Fitting a nanobody to neutrophil-activating protein A

A histidine sits among glutamates and aspartates on the helical surface of neutrophil-activating protein A, the four-helix bundle that is our target. Every structure and outcome here is a computed prediction, with nothing measured in a lab.

Target: MKEIKLLMEHIEDELEDAHTYAELAVEYKHDDPELADLFYRLSGEEMNHMNALHKAVVSHIEEYRKQKGEPPAAMMAVYEYLHKRDIERAENVGVVQGMYKR

Starting nanobody: QVQLQESGGGLVQAGGSLRLSCAKSGRPSGSFNTGWFRQAPGKEREFVAAITNRRVRTNYADSVKGRFTILRDKGMNTAYLQMNSLEPEDTAVYYCAASASIRIRESNVLFWGQGTQVTVSS

Structure prediction before any mutation:
């Protein structure tokens, strides 16, 4: 389960970077449109990295279930809490990305 | 365009302290994470410390942990590097850096300052 903790930490870092890039895209939109577009695209790439890491987390949990049964309830509760929080953070990135596109 | 200006460098005796400042100016000011790098003569530039804009997280190179503290003011216009217990090996040009990444590396720095010299005498 050490691998799941590492993957979740990286998911959260990717979400933070995606948010920062999205904010920079909005901030630079009129002053430097080419740089703003790059920031917008980089925001999307960080979200893709986050999605790939999430798939790895799901795969690790599924493999555990196949070999050892249901993971400890405390671990699953922490995972579910963090995952819900990460969904909300991802939605917030999307809101900022949408401000850029308007 | 964002400009970064370092100040606070100088000559100090071993065991002493210095505080470096990095002032951010220009349009737009940007929502960047801020870091410090240093380059000693004949060495590659190396990471020292970073502080994030949004969630106020800090990160330090192992060589400075417990001795250096990175701080920022409200609005991220100025970042500081408090350097305590200075050693001759800390002698270097110190550079302020701005990056979008929470994990600042030289390869993802978007803007560099001009550098400020820190010299630690024995």
């Amino acid at each position: 389960m050490k691998e799941i903790k590492l993957l979740m930490e990286h998911i959260e870092d990717e979400l933070e970077d995606a948010h920062t890039y999205a904010e920079l895209a909005v901030e630079y939109k009129h002053d430097d449109p080419e740089l703003a577009d790059l920031f917008y695209r980089l925001s999307g790439e960080e979200m893709n990295h986050m999605n790939a890491l999430h798939k790895a987390v799901v795969s690790h949990i599924e493999e555990y279930r196949k070999q050892k049964g249901e993971p400890p309830a405390a671990m699953m509760a922490v995972y579910e809490y963090l995952h819900k929080r990460d969904i909300e953070r991802a939605e917030n990135v999307g809101v900022v990305q949408g401000m850029y596109k308007r | 365009q964002v400009q970064l200006q370092e100040s606070g460098g100088g000559l100090v005796q071993a065991g002493g302290s210095l505080r470096l400042s990095c002032a951010k100016s220009g349009r737009p000011s940007g929502s960047f994470n801020t870091g410090w790098f240093r380059q000693a003569p004949g060495k590659e530039r190396e990471f020292v410390a970073a502080i994030t804009n949004r969630r106020v997280r800090t990160n330090y190179a192992d060589s400075v942990k417990g001795r250096f503290t990175i701080l920022r003011d409200k609005g991220m216009n100025t970042a500081y590097l408090q350097m305590n217990s200075l050693e001759p090996e800390d002698t270097a040009v110190y550079y302020c850096a701005a990056s979008a990444s929470i994990r600042i590396r030289e390869s993802n720095v978007l803007f560099w300052g001009q550098g400020t010299q820190v010299t630690v005498s024995s």

Numbering runs sequentially along each chain, without an antibody scheme. Swaps are always in the binder, and the residues they touch are the target's. The starting nanobody is the first running best.

Is S to L at position 31, with L to T at 110 and F to Y at 111, a predicted upgrade? In CDR1, S31 hydrogen-bonds to E27; in CDR3, L110 rests on F39 and F111 grazes Y28. No, a large downgrade. No reliable pose emerges. Leucine cannot keep serine's side-chain hydrogen bond, but any of the swaps could be responsible.

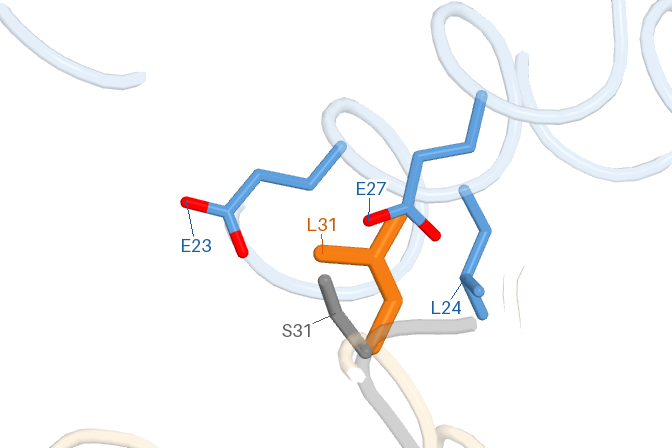
S to L at 31 overlaid on the earlier pose near E23, L24 and E27, with the old side chain gray, the new orange and target residues blue. Each close-up shows one of several predicted models, with close polar atoms joined by dashes; only those that persist from model to model count as bonds in the text.

Do G to S at position 30, F to N at 32 and L to G at 110 make a stronger predicted binder or a weaker one? G30 brushes L24 and E27, F32 lies against L24 and Y28, and L110 meets F39. A much weaker one. Its placement is uncertain, perhaps because two greasy contacts go at once.

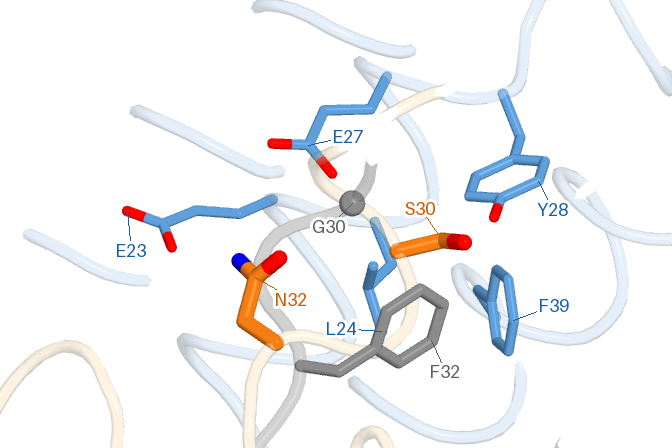
F to N at 32 and G to S at 30, overlaid on the earlier pose near L24, E27 and Y28.

Does modelled binding get worse or better with I to T at position 102? This CDR3 isoleucine leans on D13 and makes a backbone hydrogen bond to D17. Worse, most likely. Threonine shifts onto E16 and adds a hydrogen bond to D17, but binder residues 31, 32 and 54 lose links to E27, Y28 and E16, respectively. Those distant losses may outweigh the local gain.

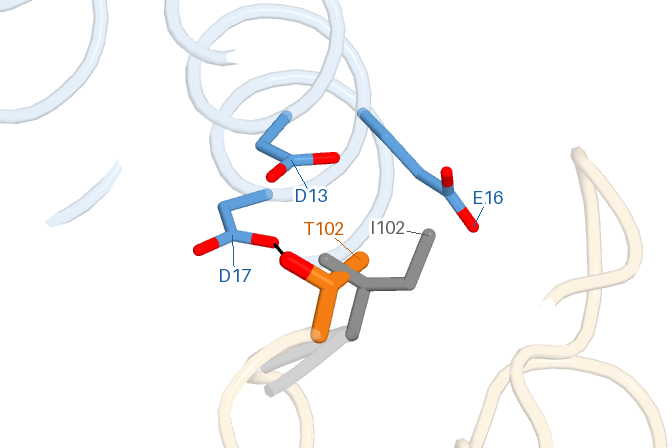
I to T at 102, beside D13, E16 and D17.

Do F to Y at position 32, S to K at 101 and I to T at 102 enhance predicted binding? F32 touches L24 and Y28, S101 hydrogen-bonds to D17, and I102 meets D13 and D17. Yes, and all three enter the running best. Y32 hydrogen-bonds to Y28 and T102 to D17, while K101 lies along Y21 and forms salt bridges with D17 and E46. A long, positive side chain plausibly suits that acidic pair, though its share is not isolated.

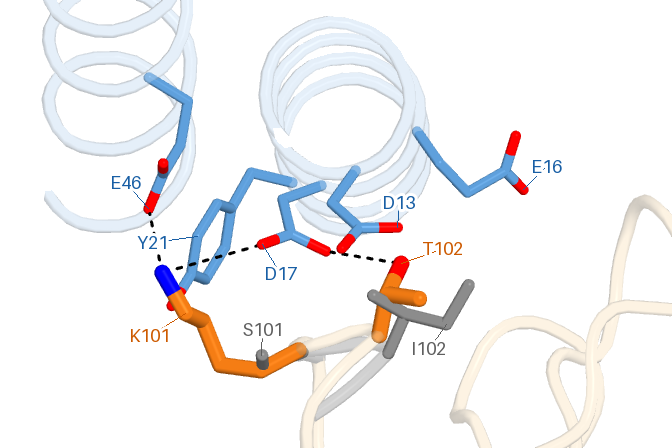
I to T at 102 and S to K at 101, with D13, D17, Y21 and E46.

Is T back to I at position 102 predicted to bind better? T102 holds D17 through both backbone and side chain. No, comparably, so threonine stays. Isoleucine keeps the backbone bond and trades the other for contact with D13 and E16. The previous gain therefore probably comes from position 32, 101 or both.

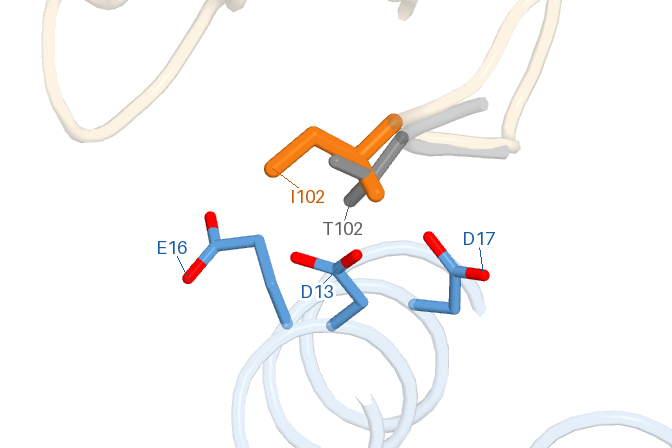
T to I at 102, beside D13, E16 and D17.

Would N to S at position 33, K to L at 101, T to Y at 102 and F to V at 111 be an upgrade? N33 and F111 only skim T20 and Y28, K101 bridges D17 and E46, and T102 bonds to D17. No, a steep predicted downgrade. The model cannot place this variant reliably; losing lysine's charge is one plausible cause.

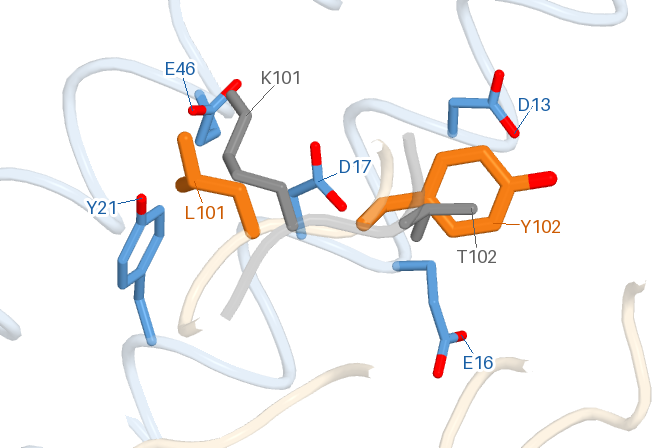
K to L at 101 and T to Y at 102, overlaid on the earlier pose near D17, Y21 and E46.

Is S to R at position 31 expected to give a stronger binder or a weaker one? S31 now touches L24 and hydrogen-bonds to E27. A stronger one, which becomes the running best. Arginine lies across L24 and pairs with both E23 and E27, while the binder's R27 gains bonds to E27 and its R54 to H19. Reach and positive charge appear to suit these two glutamates, one helical turn apart.

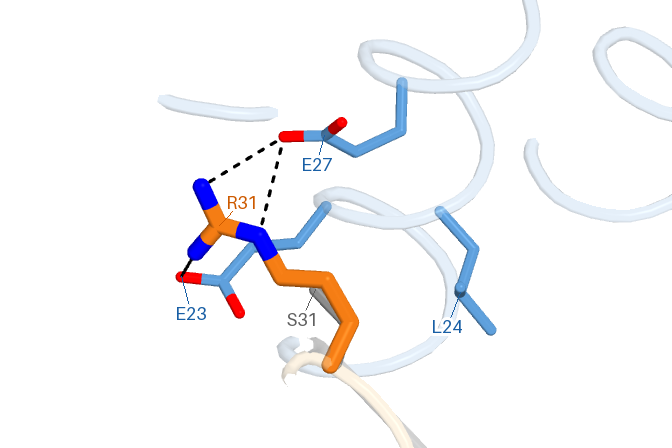
S to R at 31, beside E23, L24 and E27.

Does predicted binding get worse or better with R to Y at position 27, Y to F at 32, R to E at 54 and L to T at 110? R27 pairs with E27 and D31, Y32 touches L24 and Y28, R54 in CDR2 holds E16 and H19, and L110 grazes F39. Worse, most likely. Y27 merely rests on E27, F32 keeps only L24, and E54 faces the like charges of E16 and E23. Lost salt bridges and repulsion probably both count.

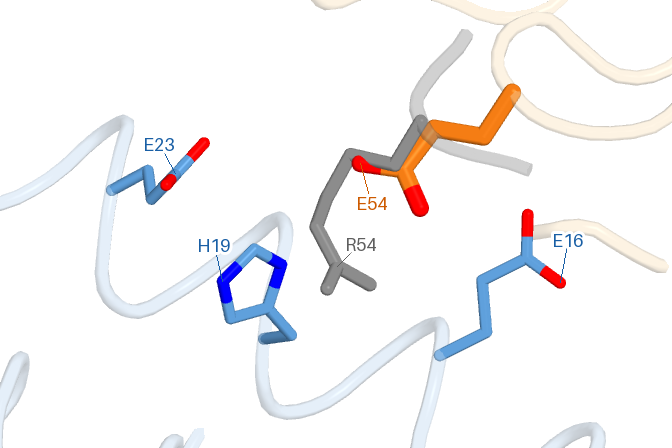
R to E at 54, with E16, H19 and E23.

Do R to H at position 54, R to Y at 55, A to V at 100 and R to K at 103 enhance modelled binding? R54 and R55 pair with E16, the latter close to the target's R89; A100 touches Y21, and R103 pairs with D13. No, they reduce it greatly. H54 hydrogen-bonds to E23, Y55 reaches L15, and V100 adds T20 and L24, but all three arginines' salt bridges vanish. Extra packing seems a poor substitute.

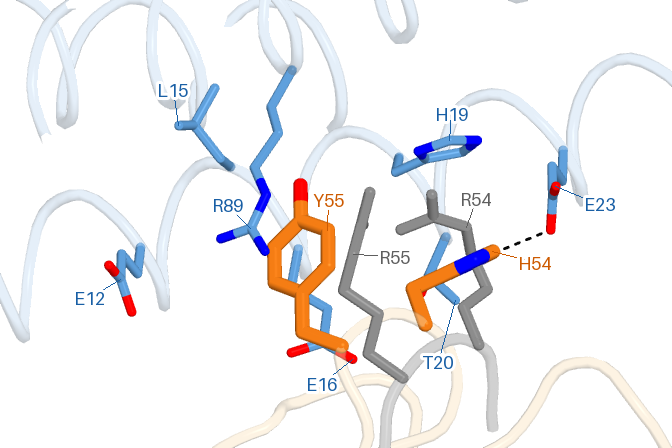
R to H at 54 and R to Y at 55, with L15, E16, H19, E23 and R89.

Is the variant with Y to D at position 32, N to F at 33, R to Y at 54 and R to K at 57 predicted better? Y32 meets L24 and Y28, N33 has no lasting contact, R54 holds E16 and H19, and R57 pairs with D13. No, far worse. No dependable pose forms; an acid beside greasy L24 and a lost charge near E16 are both suspects.

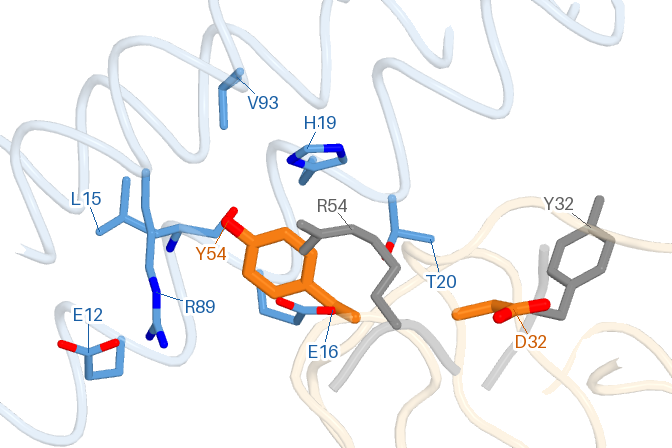
R to Y at 54 and Y to D at 32, overlaid on the earlier pose, with E16, H19 and R89.

Do P to K at position 28, N to G at 33, R to Y at 54 and T to S at 102 amount to an upgrade? P28 sits against E27 and Y28, N33 is free, R54 holds E16 and H19, and T102 bonds to D17. No, a large predicted downgrade. S102 preserves the D17 bonds, but Y54 has no salt bridge and binder positions 28 and 32 both lose Y28. Either loss could matter.

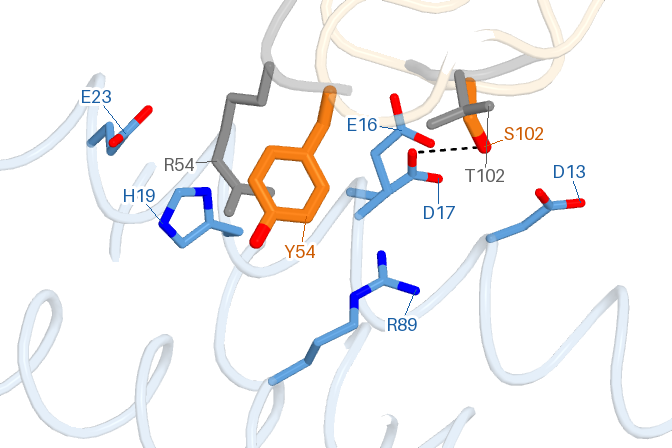
R to Y at 54 and T to S at 102, with E16, D17, H19 and R89.

Do R to Y at position 31, R to D at 55 and T to E at 102 give a stronger binder or a weaker one? R31 pairs with E23 and E27, R55 with E16, and T102 bonds to D17. A far weaker one, by prediction. The pose is unresolved, plausibly because two positive charges leave and two negative ones arrive at an acidic surface.

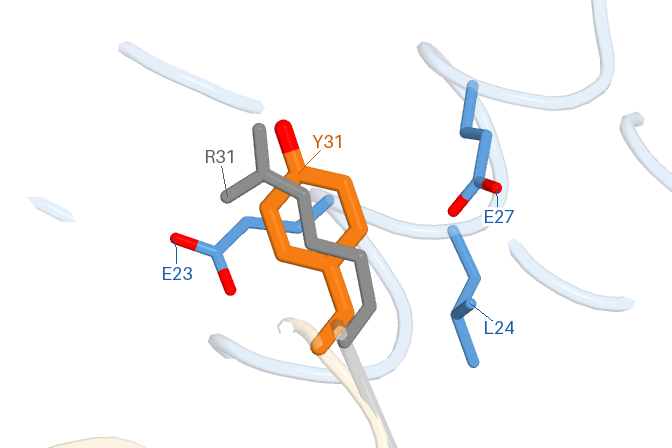
R to Y at 31, overlaid on the earlier pose near E23, L24 and E27.

Does computed binding get worse or better with R to K at positions 54 and 57, V to G at 56 and S to D at 107? R54 holds E16 and H19, R57 pairs with D13, and V56 and S107 make no stable contact. Better, most likely, and all four join the running best. K54 pairs with E23, K57 keeps D13, and the binder's T52, N53 and K54 hydrogen-bond to E16. G56 and D107 stay clear of the target. CDR2 may settle more snugly while keeping its charge, but no single swap can be credited.

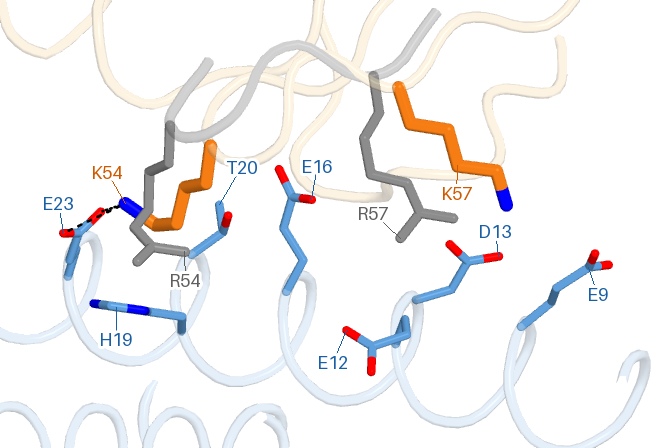
R to K at 54 and 57, with D13, E16, H19 and E23.

Does Y to L at position 32 enhance predicted binding? In this design Y32 touches only L24. No, it is essentially unaltered, and tyrosine stays. Leucine also covers L24, suggesting that a ring is unnecessary, although the binder's R27 and R31 each lose a salt bridge.

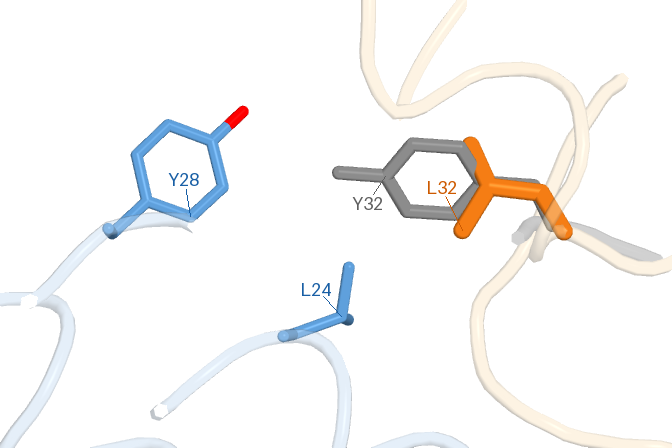
Y to L at 32, beside L24 and Y28.

Are P to A at position 28, N to D at 53 and R to K at 103 predicted to do better? P28 rests on E27 and Y28, N53 makes a backbone bond to E16, and R103 holds H10 and D13. No, worse. A28 loses Y28, D53 brings negative charge near E23, and K103 lets go of the target. Each could contribute.

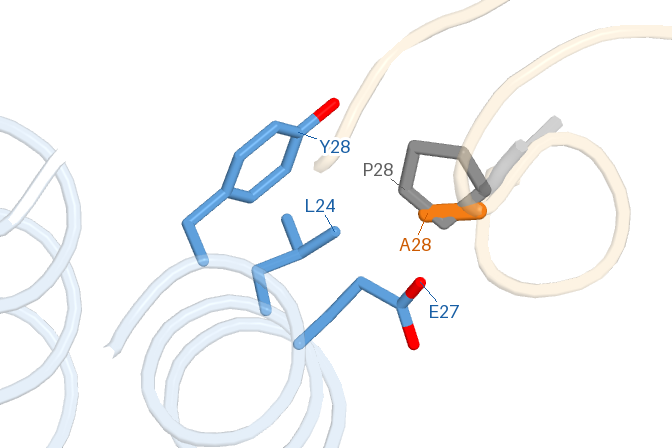
P to A at 28, with L24, E27 and Y28.

Is R to A at position 31, with N to R at 33 and T to I at 102, an upgrade? R31 bridges E23 and E27, N33 brushes E16, and T102 bonds to D17. No, a large predicted downgrade. R33 pairs with E16 and D17, yet A31 keeps only L24, and CDR2 loses hydrogen bonds to E16. A new charge may be of little use when established contacts go.

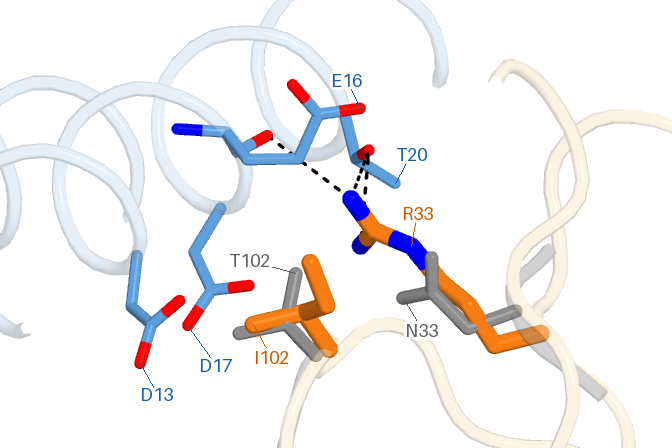
T to I at 102 and N to R at 33, with D13, E16, D17 and T20.

Does R to D at position 27 make a stronger predicted binder or a weaker one? R27 forms salt bridges with E27 and D31 and bonds to the E27 backbone. A weaker one. Aspartate holds nothing, and the binder's neighboring P28 leaves E27 and Y28. A short, negative side chain is probably a poor match for these two acids.

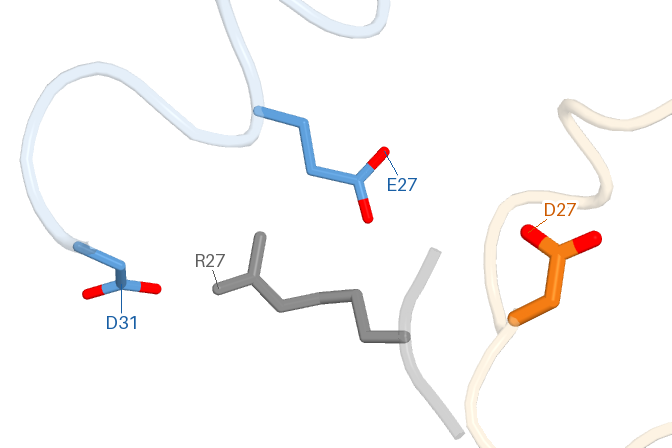
R to D at 27, beside E27 and D31.

Does modelled binding get worse or better with K to Y at position 54, R to L at 55 and K to F at 101? K54 pairs with E23, R55 with D13 and E16, and K101 with D17 and E46. Much worse, most likely. No credible pose remains, presumably because uncharged side chains cannot replace those salt bridges.

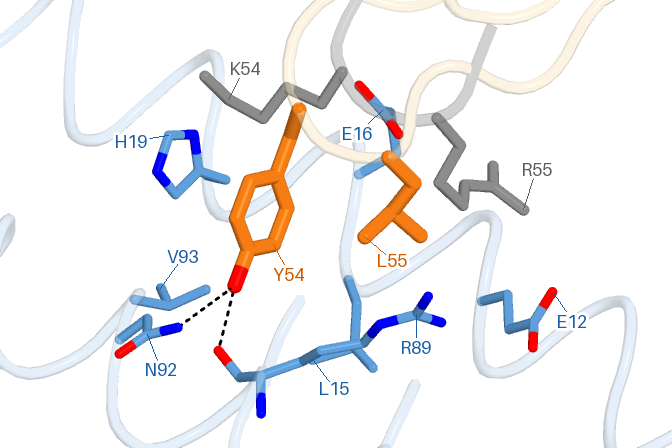
K to Y at 54 and R to L at 55, overlaid on the earlier pose near E16, H19 and R89.

The overall best carries R31, Y32, K54, G56, K57, K101, T102 and D107 as its changes. It is predicted to bind far better than the start, with a confidently modelled interface.

Its sequence: QVQLQESGGGLVQAGGSLRLSCAKSGRPSGRYNTGWFRQAPGKEREFVAAITNKRGKTNYADSVKGRFTILRDKGMNTAYLQMNSLEPEDTAVYYCAASAKTRIREDNVLFWGQGTQVTVSS

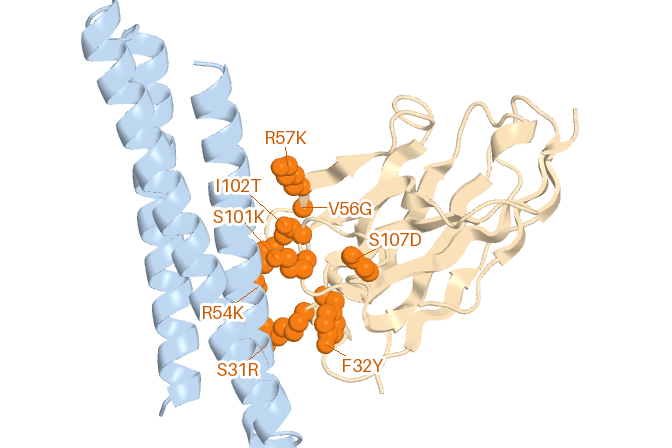
The final complex, with the target pale blue, the binder pale orange and the side chains that differ from the start as orange spheres.

The predictions favor long, positive side chains on all three binder loops. In CDR1, R27 meets the target's E27 and D31, and R31 meets E23 and E27; single swaps support both. With support only from grouped swaps, they also favor K54 against E23, R55 against D13 and E16, K57 and R103 against D13, and K101 between D17 and E46.

Among these charges, the models favor P28 against the target's Y28, tyrosine or leucine at 32 over L24, and CDR2 hydrogen bonds to E16. Position 102 keeps a backbone bond to D17 with threonine or isoleucine. They disfavor acids facing this acidic surface and trading salt bridges for aromatic or greasy packing.